# Side-chain substitutions in a minibinder against a bacterial DUF35 protein

The target was a bacterial DUF35 domain-containing protein.

Target sequence: MKNISFPEPTITPTSQPFWDKINQQQFYLPQCQDCKKWIFYPREHCPHCFGSELTWKQASGEGRLKTWSIVHRAGHPAWQEKVPYVVGIVELEEGPSLLTHLLIDNQQLRYQLPVTISYQQLDERYLPFFKKKGD

Starting binder sequence: MERFFKKLLRRLRKLEEEIEDEEAKEKFRRVMEAAENQDLEEFERALRDLILYLYAMVTSGGGDPEKIMEVIYELLDIYDAFMEFVEELEKNQ

In silico complex, binder last:
């Protein structure tokens, strides 16, 4: 009997604070102190103005669905029992886009659907999936 | 428009070289062809398809996850830059 767990994103020293907060069911993102833009993927410098003064701040976890794909055929055996599943790009209220799994019925998927973060426990960790707002 | 896509093509070629998966390389070529043709609608569709494919691949245990995620985040930056470029074109029309 296989114990197949979902693969996790790689945690680096730069991304560690994000995952620490996710594991506490809190959603934190870097905000550049020079230009005030929010940044999704952990980096040492702001991609907008190249400033290095980034501060971790709690983000709302709210956004709107931009696009999605319904995965019917897994590229790896670990996911074959999980198909079909939905992945998509969410534009956060704070501005950045992020890519994650969507816990949304196929019939409800539409451009600009309001969505909110849903922390999903997988083994000993949480993952920041998104669901339809109001569910 | 031509200068914007020329810059993106350089970034896309570099990113494609970091990926070994053949289907991913084919999706990269589709994005680059759309950029060469300056086809805004196709570029967006191809780019999102590539991003979603790579994410499904890494979450399924395919490839080197650290490298693939770095590529994904570069592609998301390109996606955001593209959307800003389209918005700027519409404002200047």
């Amino acid at each position: 009997m296989k114990n197949i767990s979902f693969p996790e994103p790689t945690i680096t020293p730069t991304s560690q604070p994000f995952w620490d907060k996710i594991n506490q069911q809190q959603f934190y993102l870097p905000q550049c102190q020079d230009c005030k833009k929010w940044i999704f993927y952990p980096r040492e410098h702001c991609p907008h103005c190249f400033g290095s003064e980034l501060t971790w701040k709690q983000a709302s976890g709210e956004g709107r669905l931009k696009t999605w794909s319904i995965v019917h055929r897994a590229g790896h055996p670990a996911w074959q029992e999980k198909v079909p599943y939905v992945v998509g790009i969410v534009e956060l209220e704070e501005g950045p886009s992020l890519l994650t799994h969507l816990l949304i019925d196929n019939q409800q998927l539409r451009y600009q659907l309001p969505v909110t973060i849903s922390y999903q426990q997988l083994d000993e960790r949480y993952l920041p999936f998104f669901k339809k707002k109001g569910d | 428009m031509e200068r914007f896509f020329k810059k993106l093509l350089r970034r896309l070629r570099k990113l494609e070289e970091e990926i070994e998966d053949e289907e991913a390389k084919e999706k990269f070529r589709r994005v680059m062809e759309a950029a060469e043709n300056q086809d805004l609608e196709e570029f967006e569709r191809a780019l999102r398809d590539l991003i979603l494919y790579l994410y499904a691949m890494v979450t399924s245990g395919g490839g080197d996850p650290e490298k693939i995620m770095e590529v994904i985040y570069e592609l998301l930056d390109i996606y955001d830059a593209f959307m800003e470029f389209v918005e700027e074109l519409e404002k200047n029309q």

All complexes were modelled, and every binding outcome was predicted from them rather than measured.

## Helices 3 and 4 against the target's strands and loops

The first variant changed Glu84 to Gln in binder helix 4, where the glutamate had only grazed target Lys37. The predicted effect on binding was neutral, and the starting design remained the parent sequence. Gln84 formed a hydrogen bond to Lys37, which apparently offered no advantage over a nearby opposite charge.

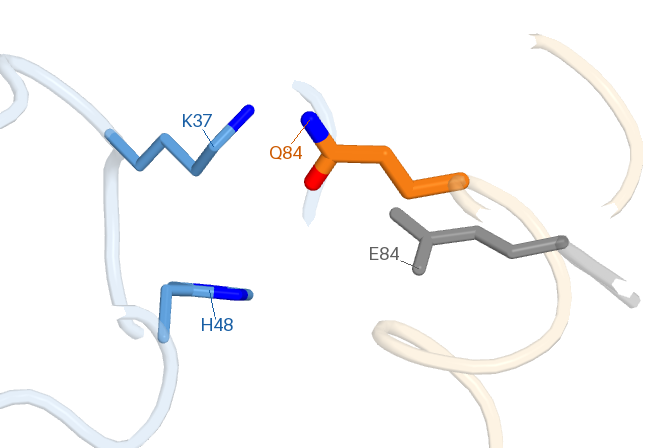
Glu84 to Gln beside target Lys37 and His48, with the old side chain gray, the new one orange and target residues blue. These views use one predicted model apiece and draw its polar contacts as dashes; a bond that most other predictions lack is treated as absent in the text.

In helix 3, Leu52 to Gly was paired with Thr59 to Pro. Leu52 had rested on target strand residues Trp68, Ser69, Val87 and Gly88, while Thr59 had met target His101 and made a backbone hydrogen bond to target Trp79. This binder was predicted to grip the target worse, and it could not be placed reliably. Both replacements tend to destabilize helices, so either could have been responsible.

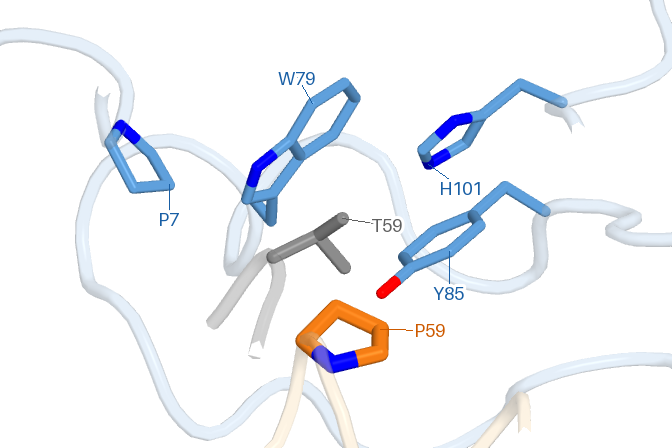
Thr59 to Pro, with target Pro7, Trp79, Tyr85 and His101.

Thr59 to Val altered the same neighbour of target Trp79 and His101 on its own. Modelled engagement persisted essentially unchanged, and the substitution was not kept. Valine, shaped like threonine but nonpolar, lay against target Tyr85, perhaps compensating for the contacts it gave up.

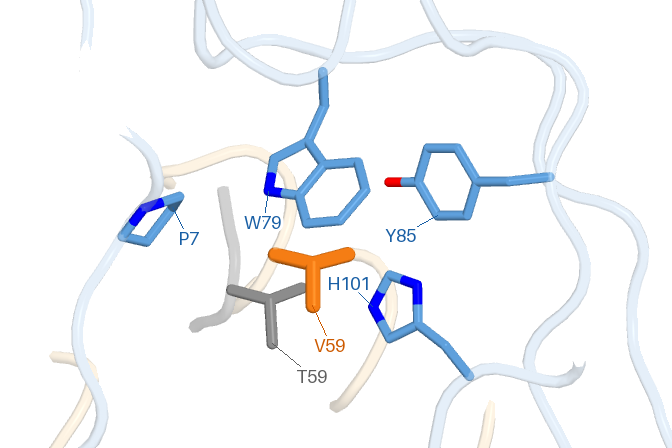
Thr59 to Val among target Pro7, Trp79, Tyr85 and His101.

Ile51 to Tyr replaced a helix 3 residue that had leaned on target Leu99. The computed verdict was unfavorable. No dependable bound arrangement emerged, although a reasonable inference was that the aromatic ring needed more room than the target's strands allowed.

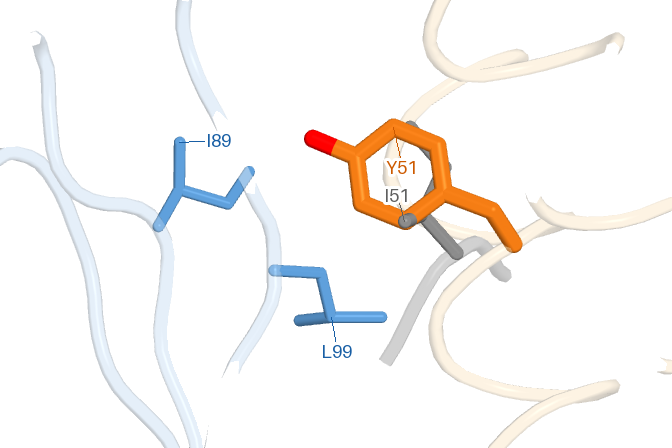
Ile51 to Tyr, with target Ile89 and Leu99.

Glu66 to Lys reversed a charge in helix 4, where the glutamate had brushed target Thr10. The binder was expected to hold the target about as well as before, and the parent sequence stood. The lysine settled against Thr10 while binder Tyr55 lost contact with target Thr100, possibly an even exchange.

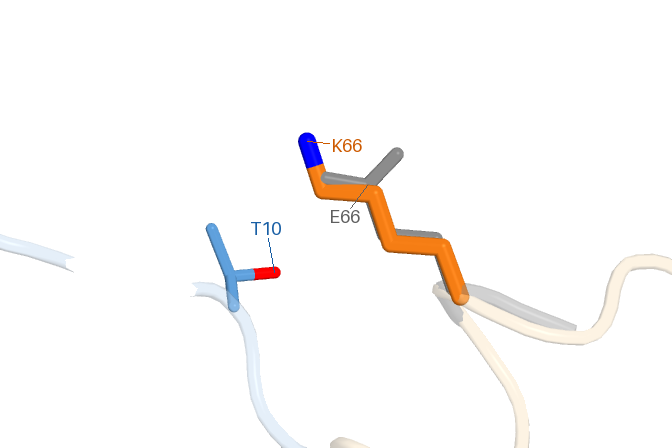
Glu66 to Lys near target Thr10, with the old binder superimposed on the new pose.

Ile51 to Leu and Ser60 to Glu were made together in helix 3. Ile51 had contacted target Leu99, and Ser60 had skimmed target Gly75, His76, Trp79 and Tyr85. Predicted engagement intensified, and this variant became the parent sequence. Leu51 reached target Ile89 as well as Leu99, and Glu60 lay against Gly75, although binder Leu52 lost target Trp68 and Gly88. Leucine's different branching or glutamate's longer reach may have helped, but their effects were not separated.

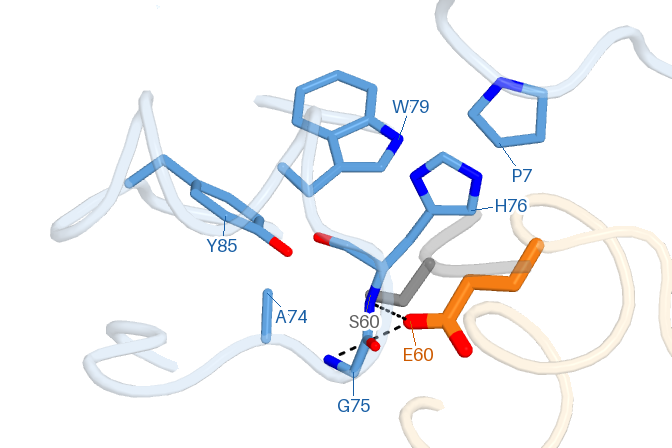
Ser60 to Glu, with target Pro7, Ala74, Gly75, His76, Trp79 and Tyr85.

Glu66 to Leu removed a charge that, in the new parent sequence, lay in marginal contact with target Thr12. The binding prediction was unfavorable. Leucine rested on target Thr10, a contact that did not explain the decline; this site may simply have preferred a polar side chain.

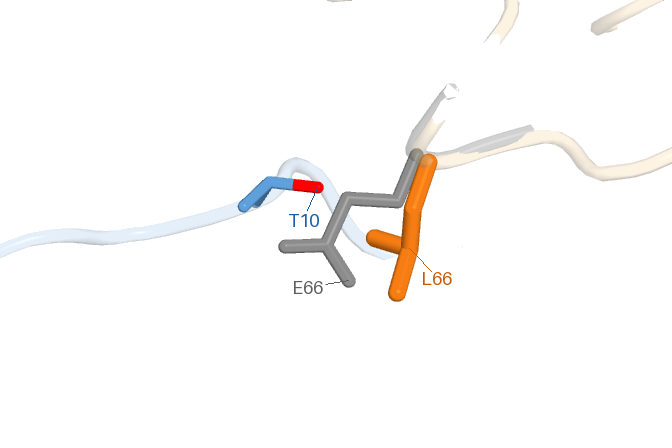
Glu66 to Leu near target Thr10, with the old binder overlaid on the new pose.

## The strand surface and its flanks

One variant combined Leu52 to Glu, Leu76 to Ile and Asp80 to Glu. On the target, Leu52 had touched Ser69 and Val87, while from helix 4 Leu76 had touched Ser97 and Leu98, and Asp80 had hydrogen-bonded to Ser97. The modelled grip was about the same, and none was retained. Glu52 met target Ser69 and Val71, Ile76 made only glancing contacts, and Glu80 kept the hydrogen bond. Binder Tyr73 gained contact with target Leu98 and a hydrogen bond to the backbone of target Leu99, which may have offset looser packing elsewhere.

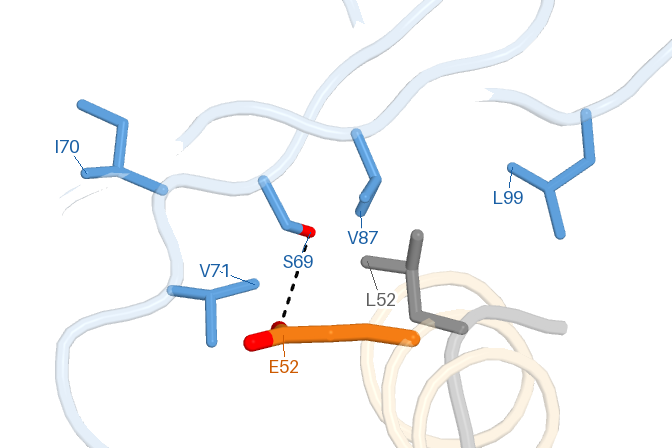
Leu52 to Glu, with target Ser69, Ile70, Val71, Val87 and Leu99.

Glu44 to Asn, Leu51 to Phe and Tyr73 to Trp came next. Glu44, in helix 3, had no lasting target contact, whereas Leu51 had lain on target Ile89 and Leu99, and Tyr73, in helix 4, on target loop residues Phe40 and Tyr41. Predicted engagement waned sharply. The complex could not be modelled with confidence; crowding by either enlarged side chain was a plausible but untested cause.

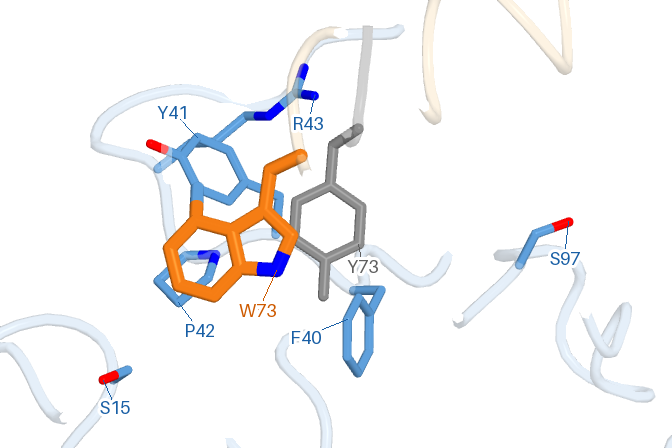
Tyr73 to Trp, with target Ser15, Phe40, Tyr41, Pro42, Arg43 and Ser97.

Arg48 to Met removed a positive charge from helix 3, where the arginine had rested on target Thr67. The computed verdict on binding was unfavorable. Yet methionine touched target Lys66, Thr67 and Ile89, and binder Leu52 gained target Thr67, Trp68 and Gly88. The broader packing left the result unexplained.

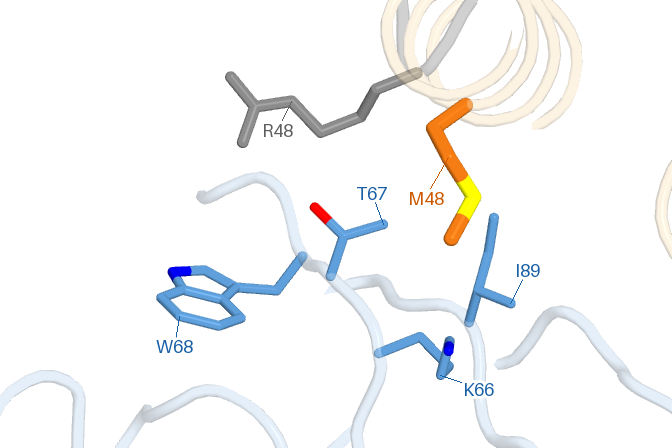
Arg48 to Met beside target Lys66, Thr67, Trp68 and Ile89.

Tyr55 to Trp in helix 3 accompanied Glu66 to Gln and Glu70 to Gln in helix 4. Tyr55 had covered target Leu99, Thr100 and His101, Glu66 had grazed target Thr12, and Glu70 had no steady partner. This binder was predicted to grip less well. Trp55 contacted target Val87 and Leu99 but not Thr100 or His101, Gln66 met target Thr10, and Gln70 stayed free. The larger ring may have fitted the strand poorly, though the lost negative charges could also have mattered.

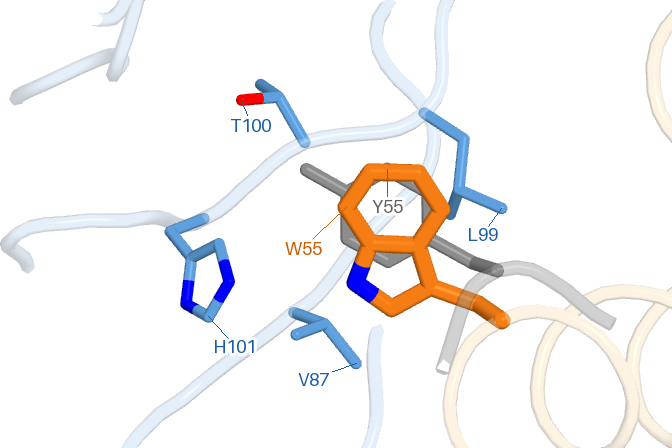
Tyr55 to Trp, with target Val87, Leu99, Thr100 and His101.

Leu76 to Trp and Tyr79 to Leu altered helix 4, where Leu76 had contacted target Ser97 and Leu98, and Tyr79 target Lys66. Computed engagement fell steeply. With no trustworthy placement of the binder, the cause remained uncertain: tryptophan may have been too bulky, or leucine a poor replacement for the tyrosine ring.

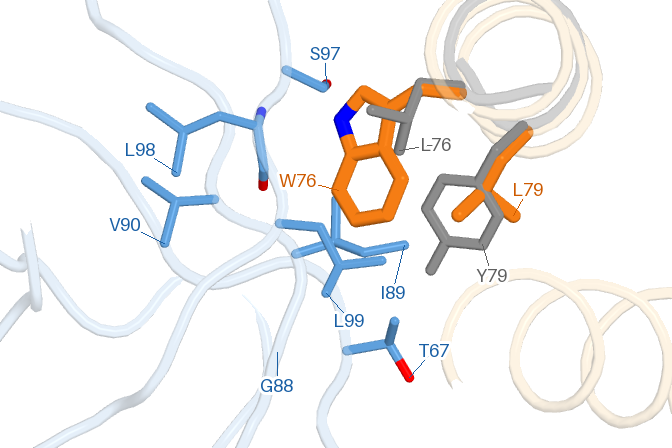
Leu76 to Trp and Tyr79 to Leu, overlaid on the parent's pose, with target Thr67, Gly88, Ile89, Val90, Ser97, Leu98 and Leu99.

Arg48 to Glu reversed the charge of the binder residue lying on target Thr67. The predicted verdict was strongly favorable, and the variant became the parent sequence. Glu48 touched target Thr67 and Ile89, binder Leu52 regained target Trp68 and Gly88, and binder Thr59 gained packing against target Trp79. Since methionine had produced similar contacts without benefit, charge was the likelier explanation, perhaps through attraction to nearby target Lys66, although no salt bridge appeared in this model.

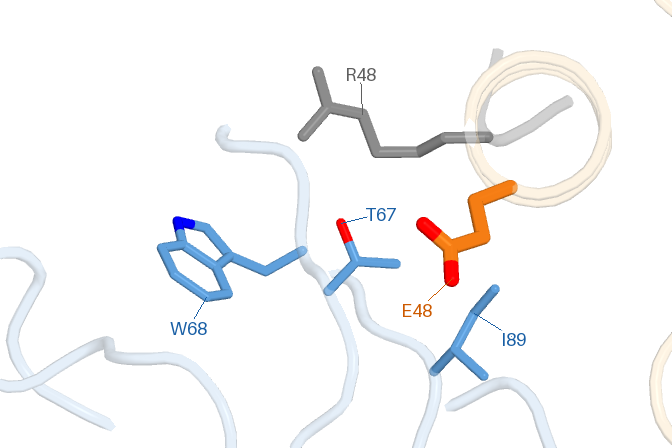
Arg48 to Glu beside target Thr67, Trp68 and Ile89.

## The contact face of helix 3 and its neighbours on helix 4

Leu52 to Gln put an amide in place of a leucine that now spanned target Thr67, Trp68, Ser69, Val87 and Gly88. The binder was expected to grip far worse. Gln52 retained only Ser69, while binder Glu48 lost target Ile89 and binder Leu76 lost target Leu99. Leucine's nonpolar packing seemed important in this parent sequence. The requirement was not absolute, however, because glutamate had been tolerated here alongside Arg48 and two other substitutions.

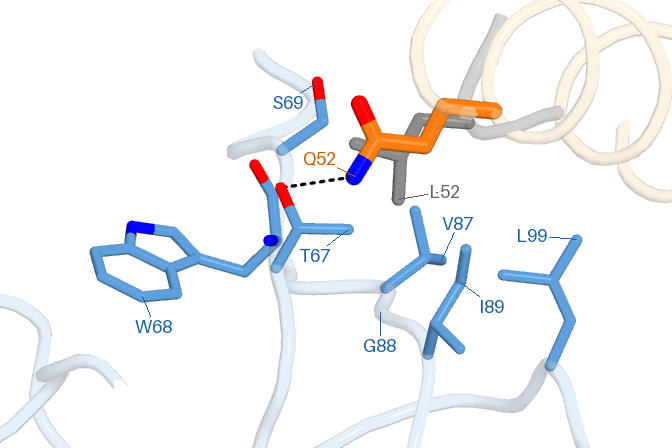
Leu52 to Gln, with target Thr67, Trp68, Ser69, Val87, Gly88, Ile89 and Leu99.

Glu48 to Val exchanged the acid on target Thr67 and Ile89 for a short, branched hydrocarbon. Modelled engagement weakened greatly. Valine kept both contacts and binder Glu60 gained target Gly75, but binder Leu51 lost Ile89 and binder Leu52 lost target Trp68. Together with arginine and methionine, valine suggested that position 48 benefited more from negative charge than from packing alone.

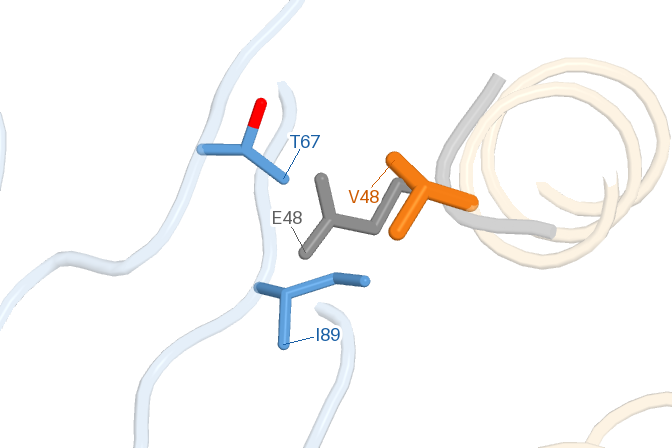
Glu48 to Val against target Thr67 and Ile89.

Tyr55 to Leu was combined with Glu60 to Ile. Tyr55 had covered target Val87, Leu99, Thr100 and His101, while Glu60 had lightly touched target Val71, Tyr85 and the loop from Arg73 to His76. The binding prediction was strongly unfavorable. Leu55 lost His101 and Ile60 made only faint contacts, although binder Glu74 gained a salt bridge to target Arg43 and binder Glu84 a hydrogen bond to target His48. Losing the ring, the acid or both presumably outweighed these gains.

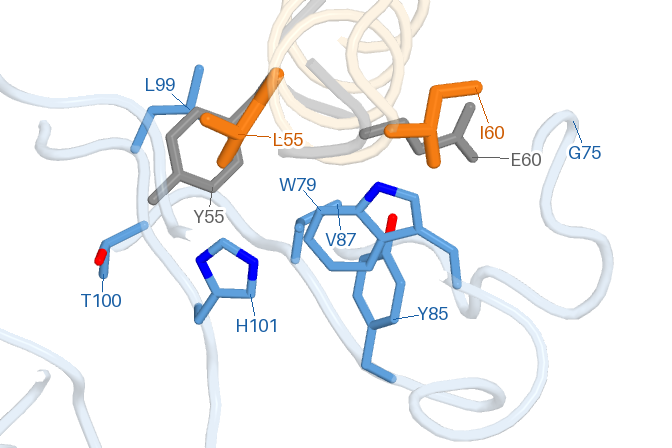
Tyr55 to Leu and Glu60 to Ile, with target Gly75, Trp79, Tyr85, Val87, Leu99, Thr100 and His101.

Another variant carried Leu52 to Pro, Asp77 to Glu and Asp80 to Gln. Leu52 had occupied the patch around target Trp68 and Val87; in helix 4, Asp77 had formed a salt bridge with target Arg43, and Asp80 had touched target Pro96 and hydrogen-bonded to the side chain and backbone of target Ser97. The computed grip was much poorer. Pro52 shifted onto target Thr67, Trp68 and Ile89, Glu77 preserved the bridge, and Gln80 lost the hydrogen bonds. New salt bridges from binder Glu44 and Glu48 to target Lys66 did not compensate. A proline-distorted helix and a looser hold on Ser97 were both credible causes.

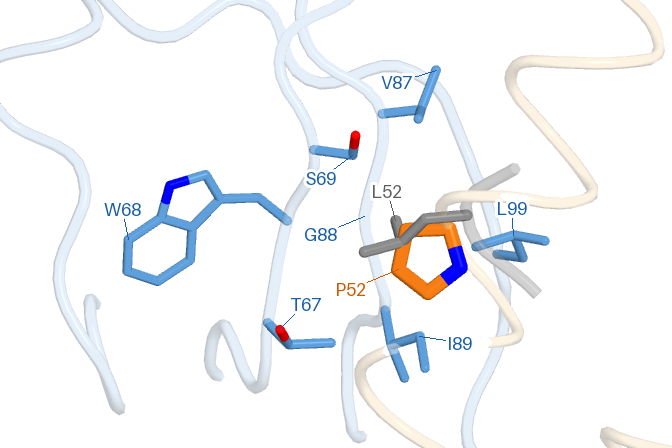
Leu52 to Pro, with target Thr67, Trp68, Ser69, Val87, Gly88, Ile89 and Leu99.

Leu51 to His and Tyr79 to Phe changed the leucine on target Ile89 and Leu99 and the tyrosine now resting on target Ser97. Predicted engagement dropped markedly, and no reliable binding geometry was found. Histidine's polar ring may have suited that aliphatic patch poorly, in keeping with the other variants bearing rings at position 51, but an effect of the missing tyrosine hydroxyl could not be excluded.

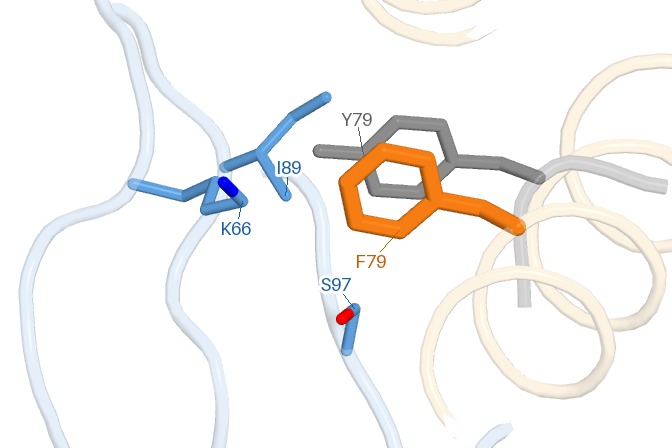
Tyr79 to Phe, with target Lys66, Ile89 and Ser97.

Ala56 to Ile, Thr59 to Val and Glu66 to Gln were introduced together. Ala56, in helix 3, had scarcely reached target Val71, Thr59 had lain against target Trp79, Tyr85 and His101, and Glu66 had hydrogen-bonded to target Thr10. The computed verdict was favorable, and all three were kept. Ile56 contacted target Val71 and Val87, Val59 retained threonine's partners, Gln66 touched Thr10 without the hydrogen bond, and binder Glu60 gained a hydrogen bond to Tyr85. Isoleucine plausibly filled space left by alanine, particularly as Thr59 to Val alone had been neutral in the starting design, but its contribution was not isolated.

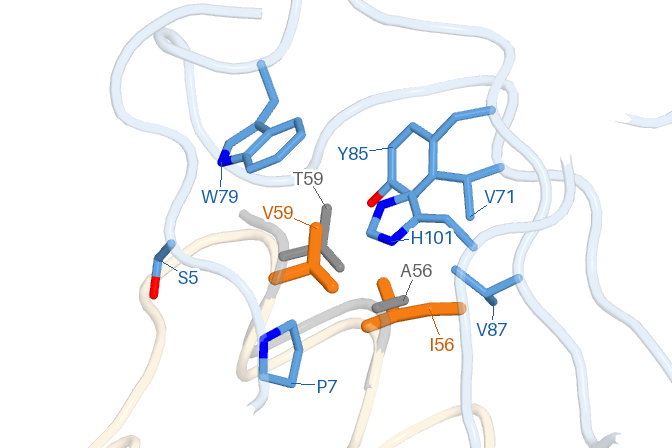
Thr59 to Val and Ala56 to Ile, with target Ser5, Pro7, Val71, Trp79, Tyr85, Val87 and His101.

## The interface as a whole

This last variant was the best overall and was predicted to bind far better than the starting design, through a confidently modelled interface. It carried Arg48 to Glu, Ile51 to Leu, Ala56 to Ile, Thr59 to Val, Ser60 to Glu and Glu66 to Gln.

Final binder sequence: MERFFKKLLRRLRKLEEEIEDEEAKEKFRRVMEAAENQDLEEFERALEDLLLYLYIMVVEGGGDPQKIMEVIYELLDIYDAFMEFVEELEKNQ

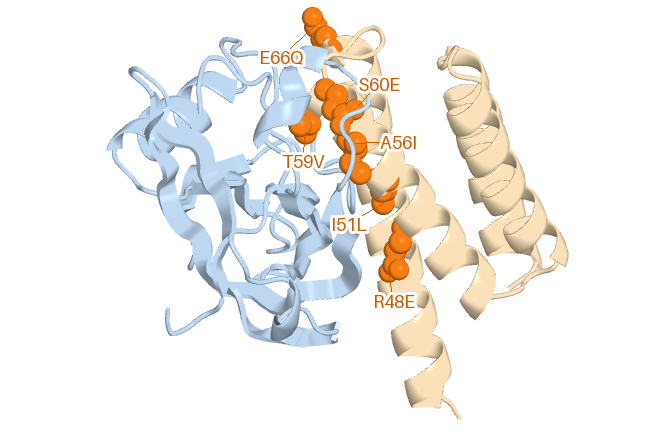
The final complex, with the target pale blue, the binder pale orange and side chains that differ from the start as orange spheres.

The predictions favored a largely nonpolar face on binder helix 3: Leu51 on target Ile89 and Leu99, Leu52 across the strands bearing target Trp68 and Val87, Tyr55 along target Leu99 and Thr100, and Ile56 on target Val71 and Val87. Valine or threonine suited position 59 beside target Trp79 and Tyr85. Glutamates flanked this face, with clear support at position 48 and less direct support at 60.

On helix 4, the favored designs kept a polar residue at 66, Tyr73 against target Phe40 and Tyr41, Leu76 and Tyr79 beside target Ser97, and acids at 77 and 80 for target Arg43 and Ser97, respectively. Most of these positions were varied only in combination.

The predictions argued against arginine or nonpolar residues at binder position 48, rings at 51, glutamine at 52 and leucine at 66. Less conclusively, they also disfavored glycine or proline within helix 3, replacement of Tyr55, and tryptophan at 73 or 76. Overall, they favored moderately sized nonpolar side chains fitted to the target's strands, bordered by well-placed acidic residues.